The binder covers one face of a helix, the loop that follows it and a neighbouring strand on its target, a bacterial transcriptional coactivator p15 (PC4) C-terminal domain-containing protein. It is an antibody Fv, with heavy (HC) and light (LC) variable domains numbered sequentially along each chain. All structures and changes in binding here come from computation, not measurement.

Target sequence, possibly one domain of the protein: MITARVEILKEVFYPFKENGYTLCFQYCTYCFSNNTQQNGYRFIWRRPDGTLQAARGQARIPSVSVLLELVAKALQEGWGANINELSFEDAEEIETET

Starting Fv: VH: QVQLQESGPGLVAPSQSLSITCTVSGFSLTDYGVNWVRQPPGKGLEWLGMITLDGRPLYNSALKSRLSISKDNSKSQVFLKMNSLHTDDTARYYCARPPSSDGGYWGQGTTLTVSS VL: DIVLTQSPASLSASVGETVTITCRASGNVFNVVAWYQQKQGKSPQLLVYYADDLGDGVPSRFSGSGSGTQYSLKINSLQPDDFGSYYCQHGYGNQHTFGGGTKLEIK

Predicted starting complex, target first:
Amino acid sequence: MITARVEILKEVFYPFKENGYTLCFQYCTYCFSNNTQQNGYRFIWRRPDGTLQAARGQARIPSVSVLLELVAKALQEGWGANINELSFEDAEEIETET
Amino acid sequence: QVQLQESGPGLVAPSQSLSITCTVSGFSLTDYGVNWVRQPPGKGLEWLGMITLDGRPLYNSALKSRLSISKDNSKSQVFLKMNSLHTDDTARYYCARPPSSDGGYWGQGTTLTVSS
Amino acid sequence: DIVLTQSPASLSASVGETVTITCRASGNVFNVVAWYQQKQGKSPQLLVYYADDLGDGVPSRFSGSGSGTQYSLKINSLQPDDFGSYYCQHGYGNQHTFGGGTKLEIK
């Protein structure tokens, strides 16, 4: 069984709490027990005491507006741009993997 | 302490290319993006583009065809290249760390004059 | 691309007055707006980030506000050192453009 340790590199948060919980957007390094690592992004809740709520990747995002504000903060800070230069005018057919 | 410093050629002829280097210290380019901004004499600030912490460039759409932004994380350097210079490209060129809760830091800027 | 329209372009005021500078975006920028002060011959300095968060060491007489497409910088009780130029910038999406600037001059 492969396990993972998560190192938080960057974090932004939504300023309005829900029952004392804070929704965060994080850029992380996932360090796997097989000595590999990958960078990635996640949404996660912080409890009122500041600890993270374990959600197995299933953190609820209250609305699209909240999602967009958190992502916009990350974009301004230059975390990384998953910017797709494809447009309908420039697009070729893209095969998706299952 | 966070510092950014631009270094460039100062004077360049029209139709030539500009290369400016931003050397940073007090932080890692793997942890922060860097903006490029210019200011023509007596005029306002113009965003040129940025390099993200994962190495992807963004460009001002009006200038995209002439710009290239890259970095070398191990040397703590960010590079701006601009081709096909015009006299209208005469400006002070800045590199800056994007604003966040960690602050907002600018270099002193370097002046480029494009003149024949 | 989102265009920022900053107003007024210039403003004359006296020490001790309160002034407000506005920045209107052509589309929603989700509160990702920064304000900068630039004194002549100097680099810009951060005043406000994320619409209403004050930068480190910035006096509390500066404040930012707004949401959606409308943003403002307020300067209470102007000091002699506050005269200079002010710029807004948004950081949403792929273009991080500046407003046209506001020159604040002593009356």
């Amino acid at each position: 069984m492969i396990t993972a340790r998560v190192e938080i590199l960057k974090e932004v948060f939504y300023p309005f709490k829900e029952n004392g919980y804070t929704l965060c957007f994080q850029y992380c390094t996932y360090c796997f027990s097989n000595n590999t690592q990958q960078n990635g992004y996640r949404f996660i809740w912080r409890r009122p005491d500041g600890t993270l709520q374990a959600a197995r990747g299933q953190a609820r995002i209250p609305s699209v507006s909240v999602l967009l504000e958190l992502v916009a903060k990350a974009l301004q800070e230059g975390w990384g741009a998953n910017i797709n230069e494809l447009s309908f005018e420039d697009a070729e057919e893209i095969e998706t993997e299952t | 302490q966070v510092q950014l410093q631009e270094s460039g050629p100062g004077l360049v002829a029209p139709s030539q290319s500009l290369s400016i280097t931003c050397t940073v210290s007090g932080f890692s380019l793997t942890d922060y993006g860097v903006n490029w901004v210019r200011q023509p004499p007596g005029k306002g600030l113009e965003w040129l583009g940025m390099i993200t912490l994962d190495g992807r460039p963004l460009y001002n759409s009006a200038l995209k065809s002439r710009l290239s932004i890259s970095k070398d994380n191990s040397k703590s350097q960010v590079f701006l290249k601009m081709n096909s210079l015009h006299t209208d490209d005469t400006a002070r060129y800045y590199c800056a760390r994007p604003p966040s809760s960690d602050g907002g830091y600018w270099g002193q800027g370097t002046t480029l004059t494009v003149s024949s | 691309d989102i265009v920022l329209t900053q107003s007024p372009a210039s403003l004359s005021a006296s020490v001790g007055e309160t002034v407000t500078i506005t920045c209107r975006a052509s589309g929603n920028v989700f509160n990702v707006v920064a304000w900068y002060q630039q004194k002549q011959g100097k680099s810009p300095q951060l005043l406000v980030y994320y619409a209403d968060d004050l930068g480190d060491g910035v006096p509390s007489r500066f404040s930012g506000s707004g949401s959606g497409t409308q943003y403002s910088l307020k300067i209470n009780s102007l000091q002699p050192d506050d005269f200079g130029s002010y710029y807004c910038q948004h950081g949403y999406g792929n273009q991080h453009t500046f407003g046209g600037g506001t020159k604040l001059e002593i009356k």

Binder residues carry an HC or LC prefix, and all others are the target's. At the start, the LC loops lie along the helix from L68 to E77, HC CDR3 meets its end at Q76 and E77, HC CDR2 covers the G78 to A81 loop, and HC CDR1 reaches K10 on the strand. Each candidate is built on, and compared with, the baseline, meaning the best design so far.

HC L53D with LC H96R is expected to be a much weaker binder than the starting baseline. HC L53, in CDR2, rests against K10, G78 and W79 and shares a backbone hydrogen bond with G78, while LC H96, in CDR3, lies against Q76. Both become charged side chains. The candidate has no reliable modelled pose, so its new contacts are unknown and neither substitution can be singled out.

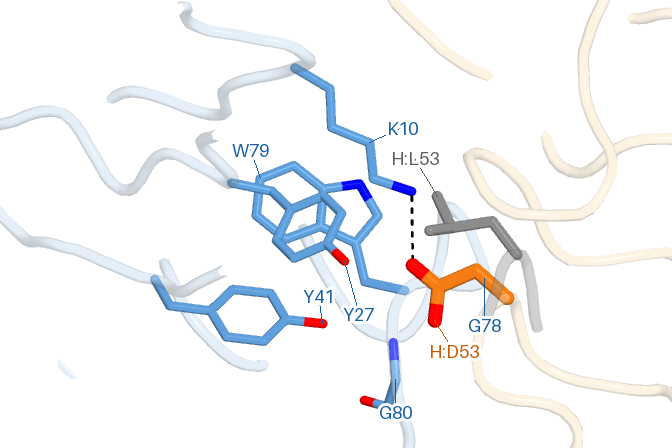
HC L53D near target K10, G78 and W79, with the old side chain in gray, the new one in orange and target residues in blue. Here and below, any dashes link polar atoms that lie close in one sampled model; the description keeps to bonds found in a majority of the models.

HC S100F plus HC D102E underperforms badly in silico. Within CDR3, HC S100 sits against E77 and HC D102 only grazes K10. A longer acid might reach that lysine, but a phenyl ring may be too bulky for the serine's place. No dependable pose emerges to test either idea.

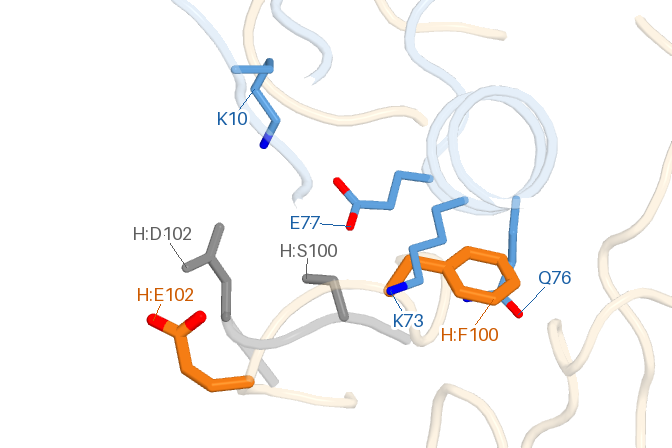
HC S100F and D102E overlaid on the baseline pose, with target K10, Q76 and E77.

Combining HC P98L and HC P99L gives a far weaker predicted binder. HC P98 contacts E77, and HC P99 lies against Q76 and hydrogen bonds to it through the backbone. Prolines restrict a loop's shape, so replacing both plausibly loosens the part of CDR3 that meets the helix end.

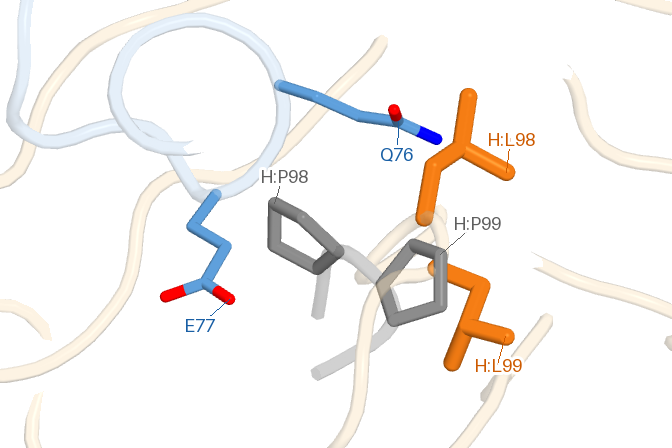
HC P98L and P99L beside target Q76 and E77.

The candidate with HC L53R and LC F30I falls far behind in silico. Arginine would put a positive charge next to K10, which could repel it. In LC CDR1, isoleucine replaces a ring that covers L68 and E69 with a smaller, branched group. With the pose unresolved, either could be responsible.

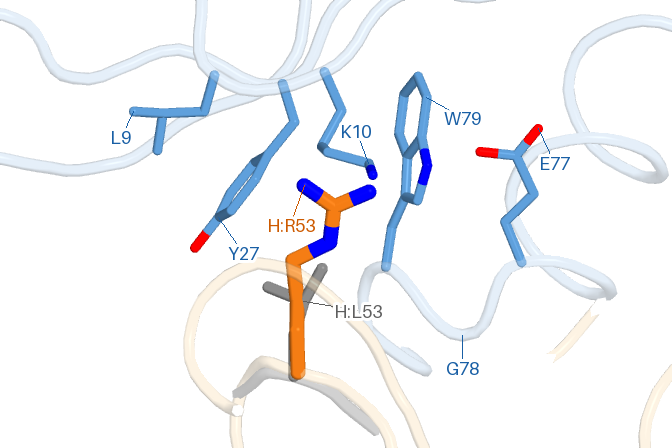
HC L53R overlaid on the baseline pose, among target K10, G78 and W79.

HC R56K together with HC S100T is expected to bind much more weakly. HC R56, in CDR2, leans on A81, and lysine keeps its charge. Threonine adds only a methyl group to the serine beside E77. The old contacts do not explain so large a drop from such mild substitutions.

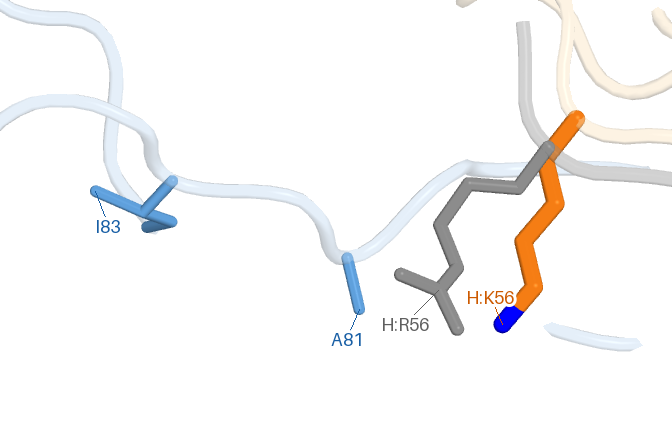
HC R56K with target A81 and I83.

With HC D54W and LC F30N, the design heavily underperforms in silico. HC D54 only brushes W79, G80 and A81, and tryptophan asks for much more room along that loop. Asparagine takes away the nonpolar cover that LC F30 gives L68. Both are plausible costs, though the model settles on no clear pose.

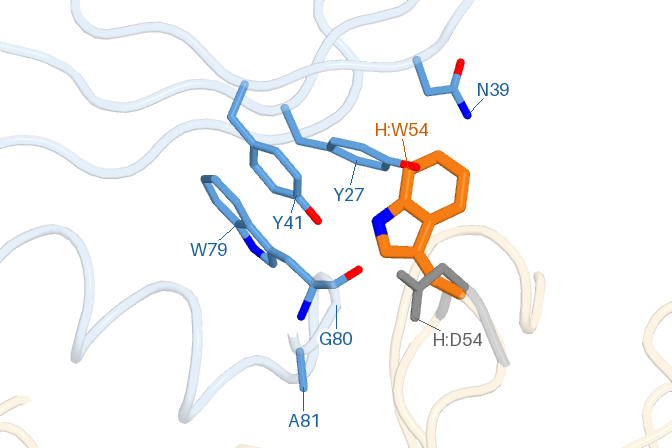
HC D54W overlaid on the baseline pose, by target W79, G80 and A81.

A much weaker binder is also expected from HC G33T with LC F30K. HC G33, in CDR1, lies just within reach of E77 and G78, where a branched side chain may not fit. Lysine at LC 30 could in principle pair with E69, but it is a poor partner for the greasy L68.

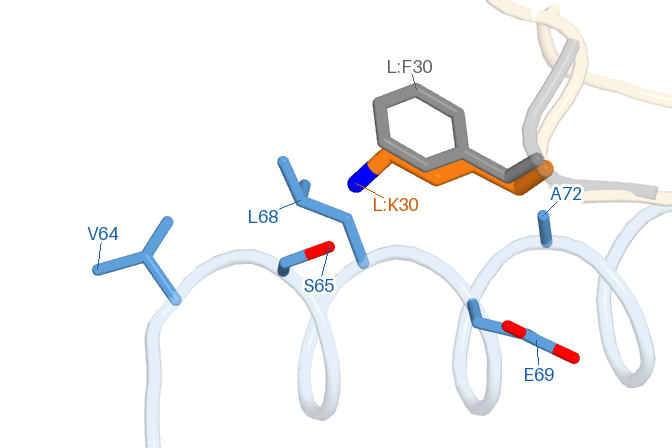
LC F30K overlaid on the baseline pose, facing target L68, E69 and A72.

LC V32T paired with LC N94H underperforms in silico. LC V32, in CDR1, nestles against A72, K73 and Q76, and threonine keeps its shape while swapping a methyl for a hydroxyl. LC N94, in CDR3, has no consistent target contact. That makes added polarity against the helix the likelier cause, though the pose is uncertain and the pair is untested separately.

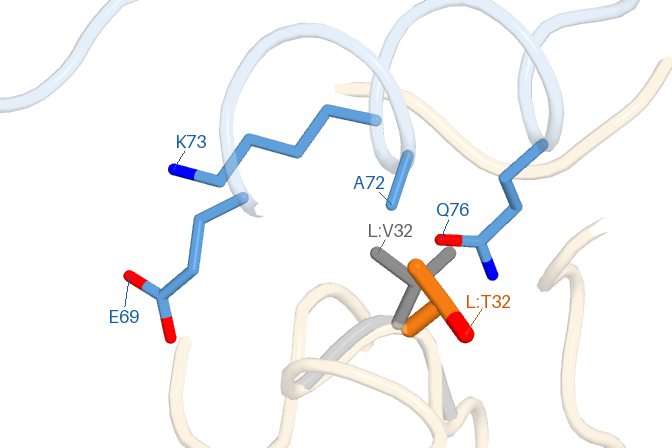
LC V32T against target A72, K73 and Q76.

HC L53V and HC P99N make for a far weaker predicted binder. Valine is shorter than leucine and may fall short of K10 and W79. Asparagine retains the backbone carbonyl available to Q76, but not the proline ring that lies against it and probably steadies the loop.

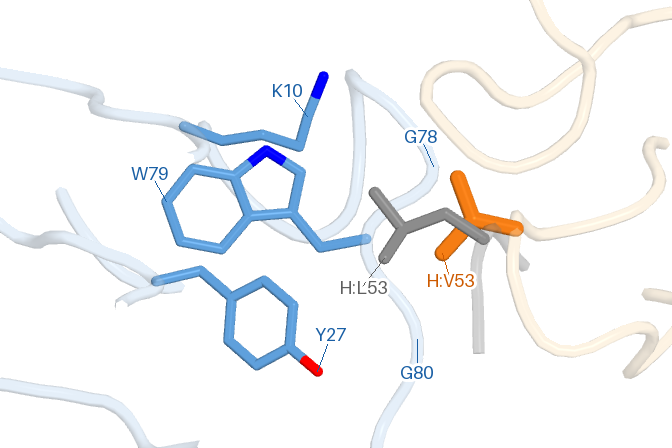
HC L53V near target K10, G78 and W79.

Introducing LC N31W and LC G93I leads to severe underperformance in silico. LC N31, in CDR1, sits against E69, while LC G93, in CDR3, makes only glancing contact with L75. Both become large and hydrophobic, which may crowd the helix, but no credible pose is available to show it.

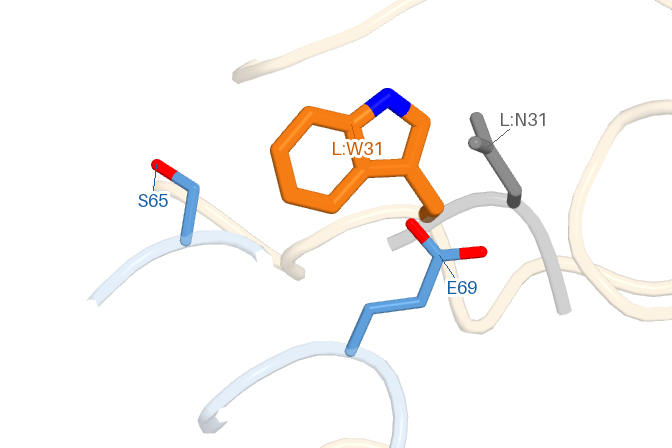
LC N31W beside target S65 and E69.

HC D31E with LC Y50G is expected to weaken binding sharply. HC D31, in CDR1, hydrogen bonds to K10 through its backbone, which glutamate could also do. LC Y50, in CDR2, lies across K73 and E77 and hydrogen bonds to E77. Glycine removes that whole side chain, making it the more obvious suspect.

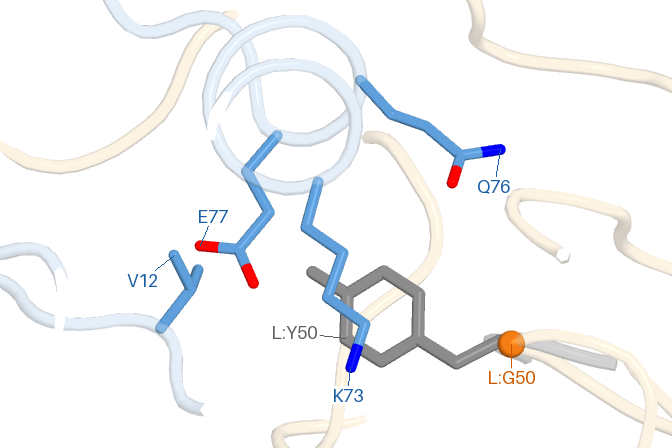
LC Y50G with target K73, Q76 and E77.

HC G33D plus HC L58M trails the baseline by a wide margin in silico. Aspartate would bring a negative charge close to E77 and into what seems a tight space by G78. HC L58, in CDR2, hardly reaches A81, so methionine there looks the milder substitution. The starting design remains the baseline.

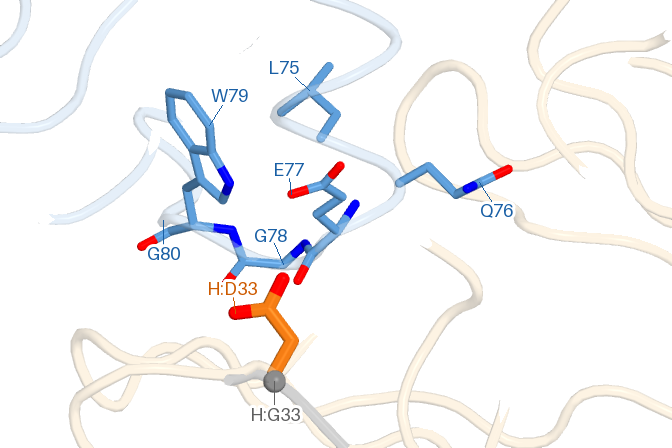
HC G33D overlaid on the baseline pose, next to target E77 and G78.

HC D31M with HC G33A is expected to be a stronger binder. HC M31 keeps the backbone hydrogen bond to K10 and adds nonpolar contact with L9. HC A33 now sits against G78, which the glycine only grazed, while HC L53 loses its packing there. A methyl group seems to fit where threonine or aspartate may not, although the gain belongs to the pair. Both substitutions enter the baseline.

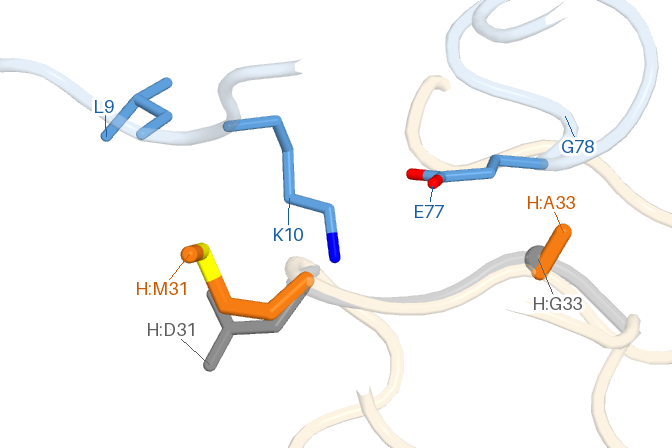
HC D31M and G33A with target L9, K10, E77 and G78.

HC L53D and LC F30L together outperform the new baseline in silico. HC L53, by now resting on Y27 and W79, gives way to an aspartate that forms a salt bridge with K10 and hydrogen bonds to the backbone of G80 and A81. The W79 contact and the backbone bond to G78 remain. A carboxylate suits a site offering both a lysine and loop amides. LC L30 touches L68 and A72, where the phenylalanine in this baseline reaches only L68.

Elsewhere, HC M31 gains contact with K10, HC P98 with Q76, and LC Y50 a hydrogen bond to the K73 backbone, while LC V32 loses K73 and LC Y92 loses A72. Both substitutions are carried forward. The earlier poor result with HC L53D may therefore reflect its partner, LC H96R, or the absence of HC M31 and HC A33.

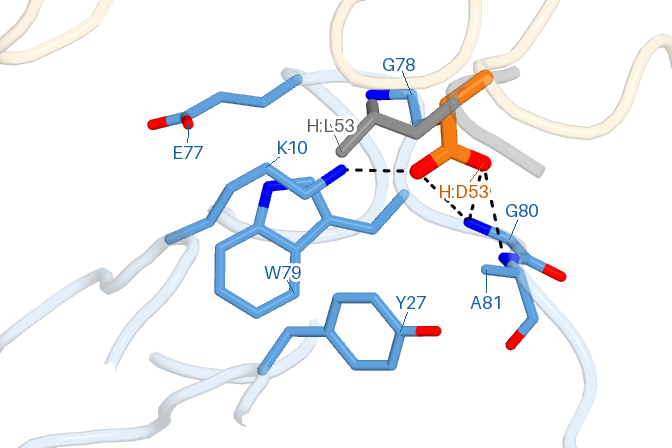
HC L53D among target K10, G78, W79, G80 and A81.

For HC D54Y with LC Y50F, the expectation is a much weaker binder. HC D54 now lies against G80, where a ring may be hard to accommodate. LC Y50 hydrogen bonds to Q76, E77 and the K73 backbone, and phenylalanine lacks the hydroxyl for such bonds. The candidate has no trustworthy pose to separate these effects.

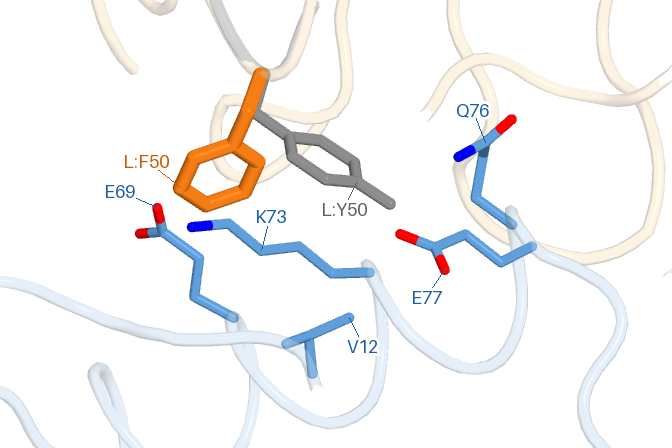
LC Y50F overlaid on the baseline pose, with target K73, Q76 and E77.

HC P98H alongside LC L30K greatly underperforms in silico. Histidine replaces a compact, rigid residue fitted against Q76 and E77, and lysine puts a charge on the nonpolar patch of L68 and A72. Both positions have fared poorly with similar substitutions, though always in pairs.

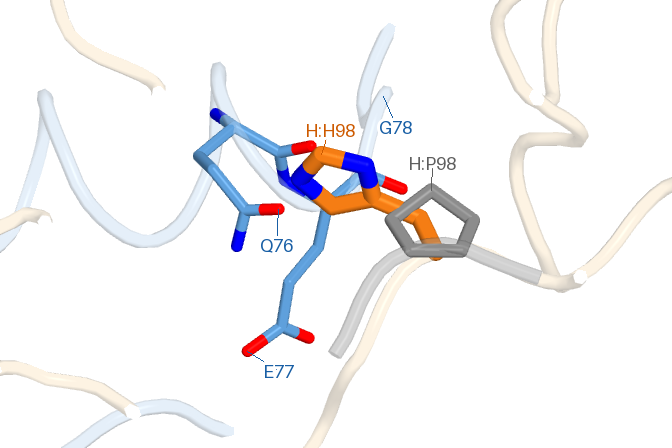
HC P98H overlaid on the baseline pose, by target Q76, E77 and G78.

A stronger binder is expected from HC D102Y with LC H96I. HC D102 has no lasting target contact in the baseline, whereas tyrosine reaches the strand, lying against K10 and hydrogen bonding to the E11 backbone. LC I96 gives up the histidine's contact with Q76 and makes no stable replacement. Nearby, HC D53 gains packing on G80 and LC Y92 regains A72, which LC L30 loses. The contacts point to the tyrosine as the likelier source of the gain, and both substitutions join the baseline.

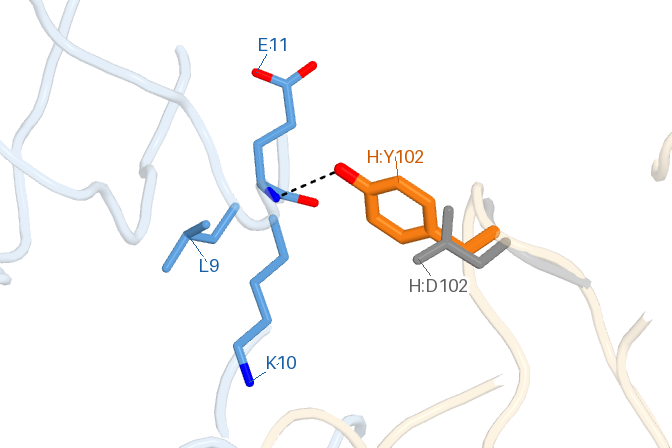
HC D102Y beside target L9, K10 and E11.

HC M50Q with HC D54Y underperforms by a wide margin in silico. HC M50, in CDR2, only skims Q76 and G78, so target contacts say little about the glutamine. Tyrosine again replaces the aspartate against G80. Every candidate with an aromatic residue at HC 54 fares badly, which suggests crowding without isolating it.

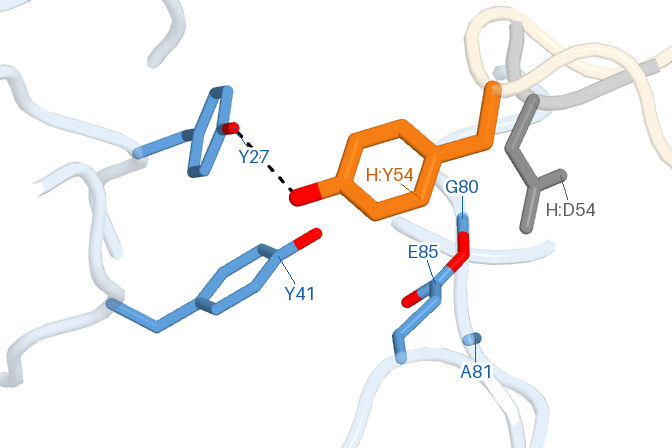
HC D54Y near target Y27, Y41, G80 and A81.

The best design carries HC D31M, G33A, L53D and D102Y with LC F30L and H96I. It is expected to be a much stronger binder than the start, and its modelled interface is confident.

Final Fv: VH: QVQLQESGPGLVAPSQSLSITCTVSGFSLTMYAVNWVRQPPGKGLEWLGMITDDGRPLYNSALKSRLSISKDNSKSQVFLKMNSLHTDDTARYYCARPPSSYGGYWGQGTTLTVSS VL: DIVLTQSPASLSASVGETVTITCRASGNVLNVVAWYQQKQGKSPQLLVYYADDLGDGVPSRFSGSGSGTQYSLKINSLQPDDFGSYYCQHGYGNQITFGGGTKLEIK

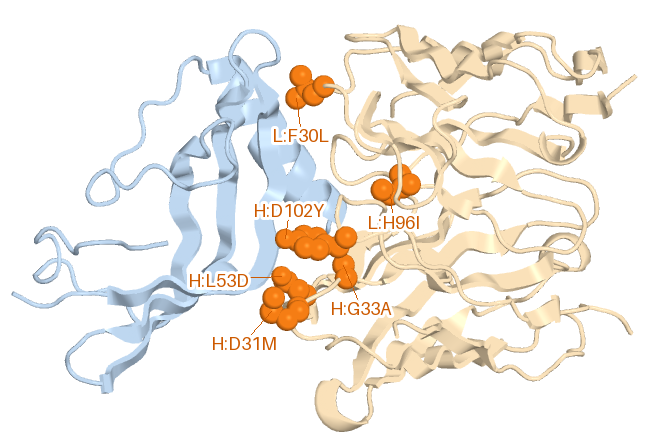
The final complex, with the target in pale blue, the binder in pale orange and side chains that differ from the start as orange spheres.

On the target's strand, the predictions favor surrounding K10: an acid at HC 53 for its charge, and methionine at HC 31 and tyrosine at HC 102 along its side chain, also reaching L9 and the E11 backbone. The G78 to A81 loop appears to want small partners, with alanine at HC 33 against G78 and the HC 53 aspartate bonding to its backbone.

Along the helix, the favored design keeps HC P98, P99 and S100 at Q76 and E77, and LC Y50 for its ring and hydrogen bonds. Leucine at LC 30, valine at LC 32 and tyrosine at LC 92 cover L68 and A72. At the edges, LC N31 hydrogen bonds to E69, LC D52 pairs with K17, and HC S101 touches F13.

The predictions disfavor aromatics at HC 54, threonine or aspartate at HC 33, polar or charged residues at LC 30, and loss of the HC CDR3 prolines or LC Y50. All of this rests on paired substitutions, and as HC L53D shows, one that fares poorly in one combination can be favored in another.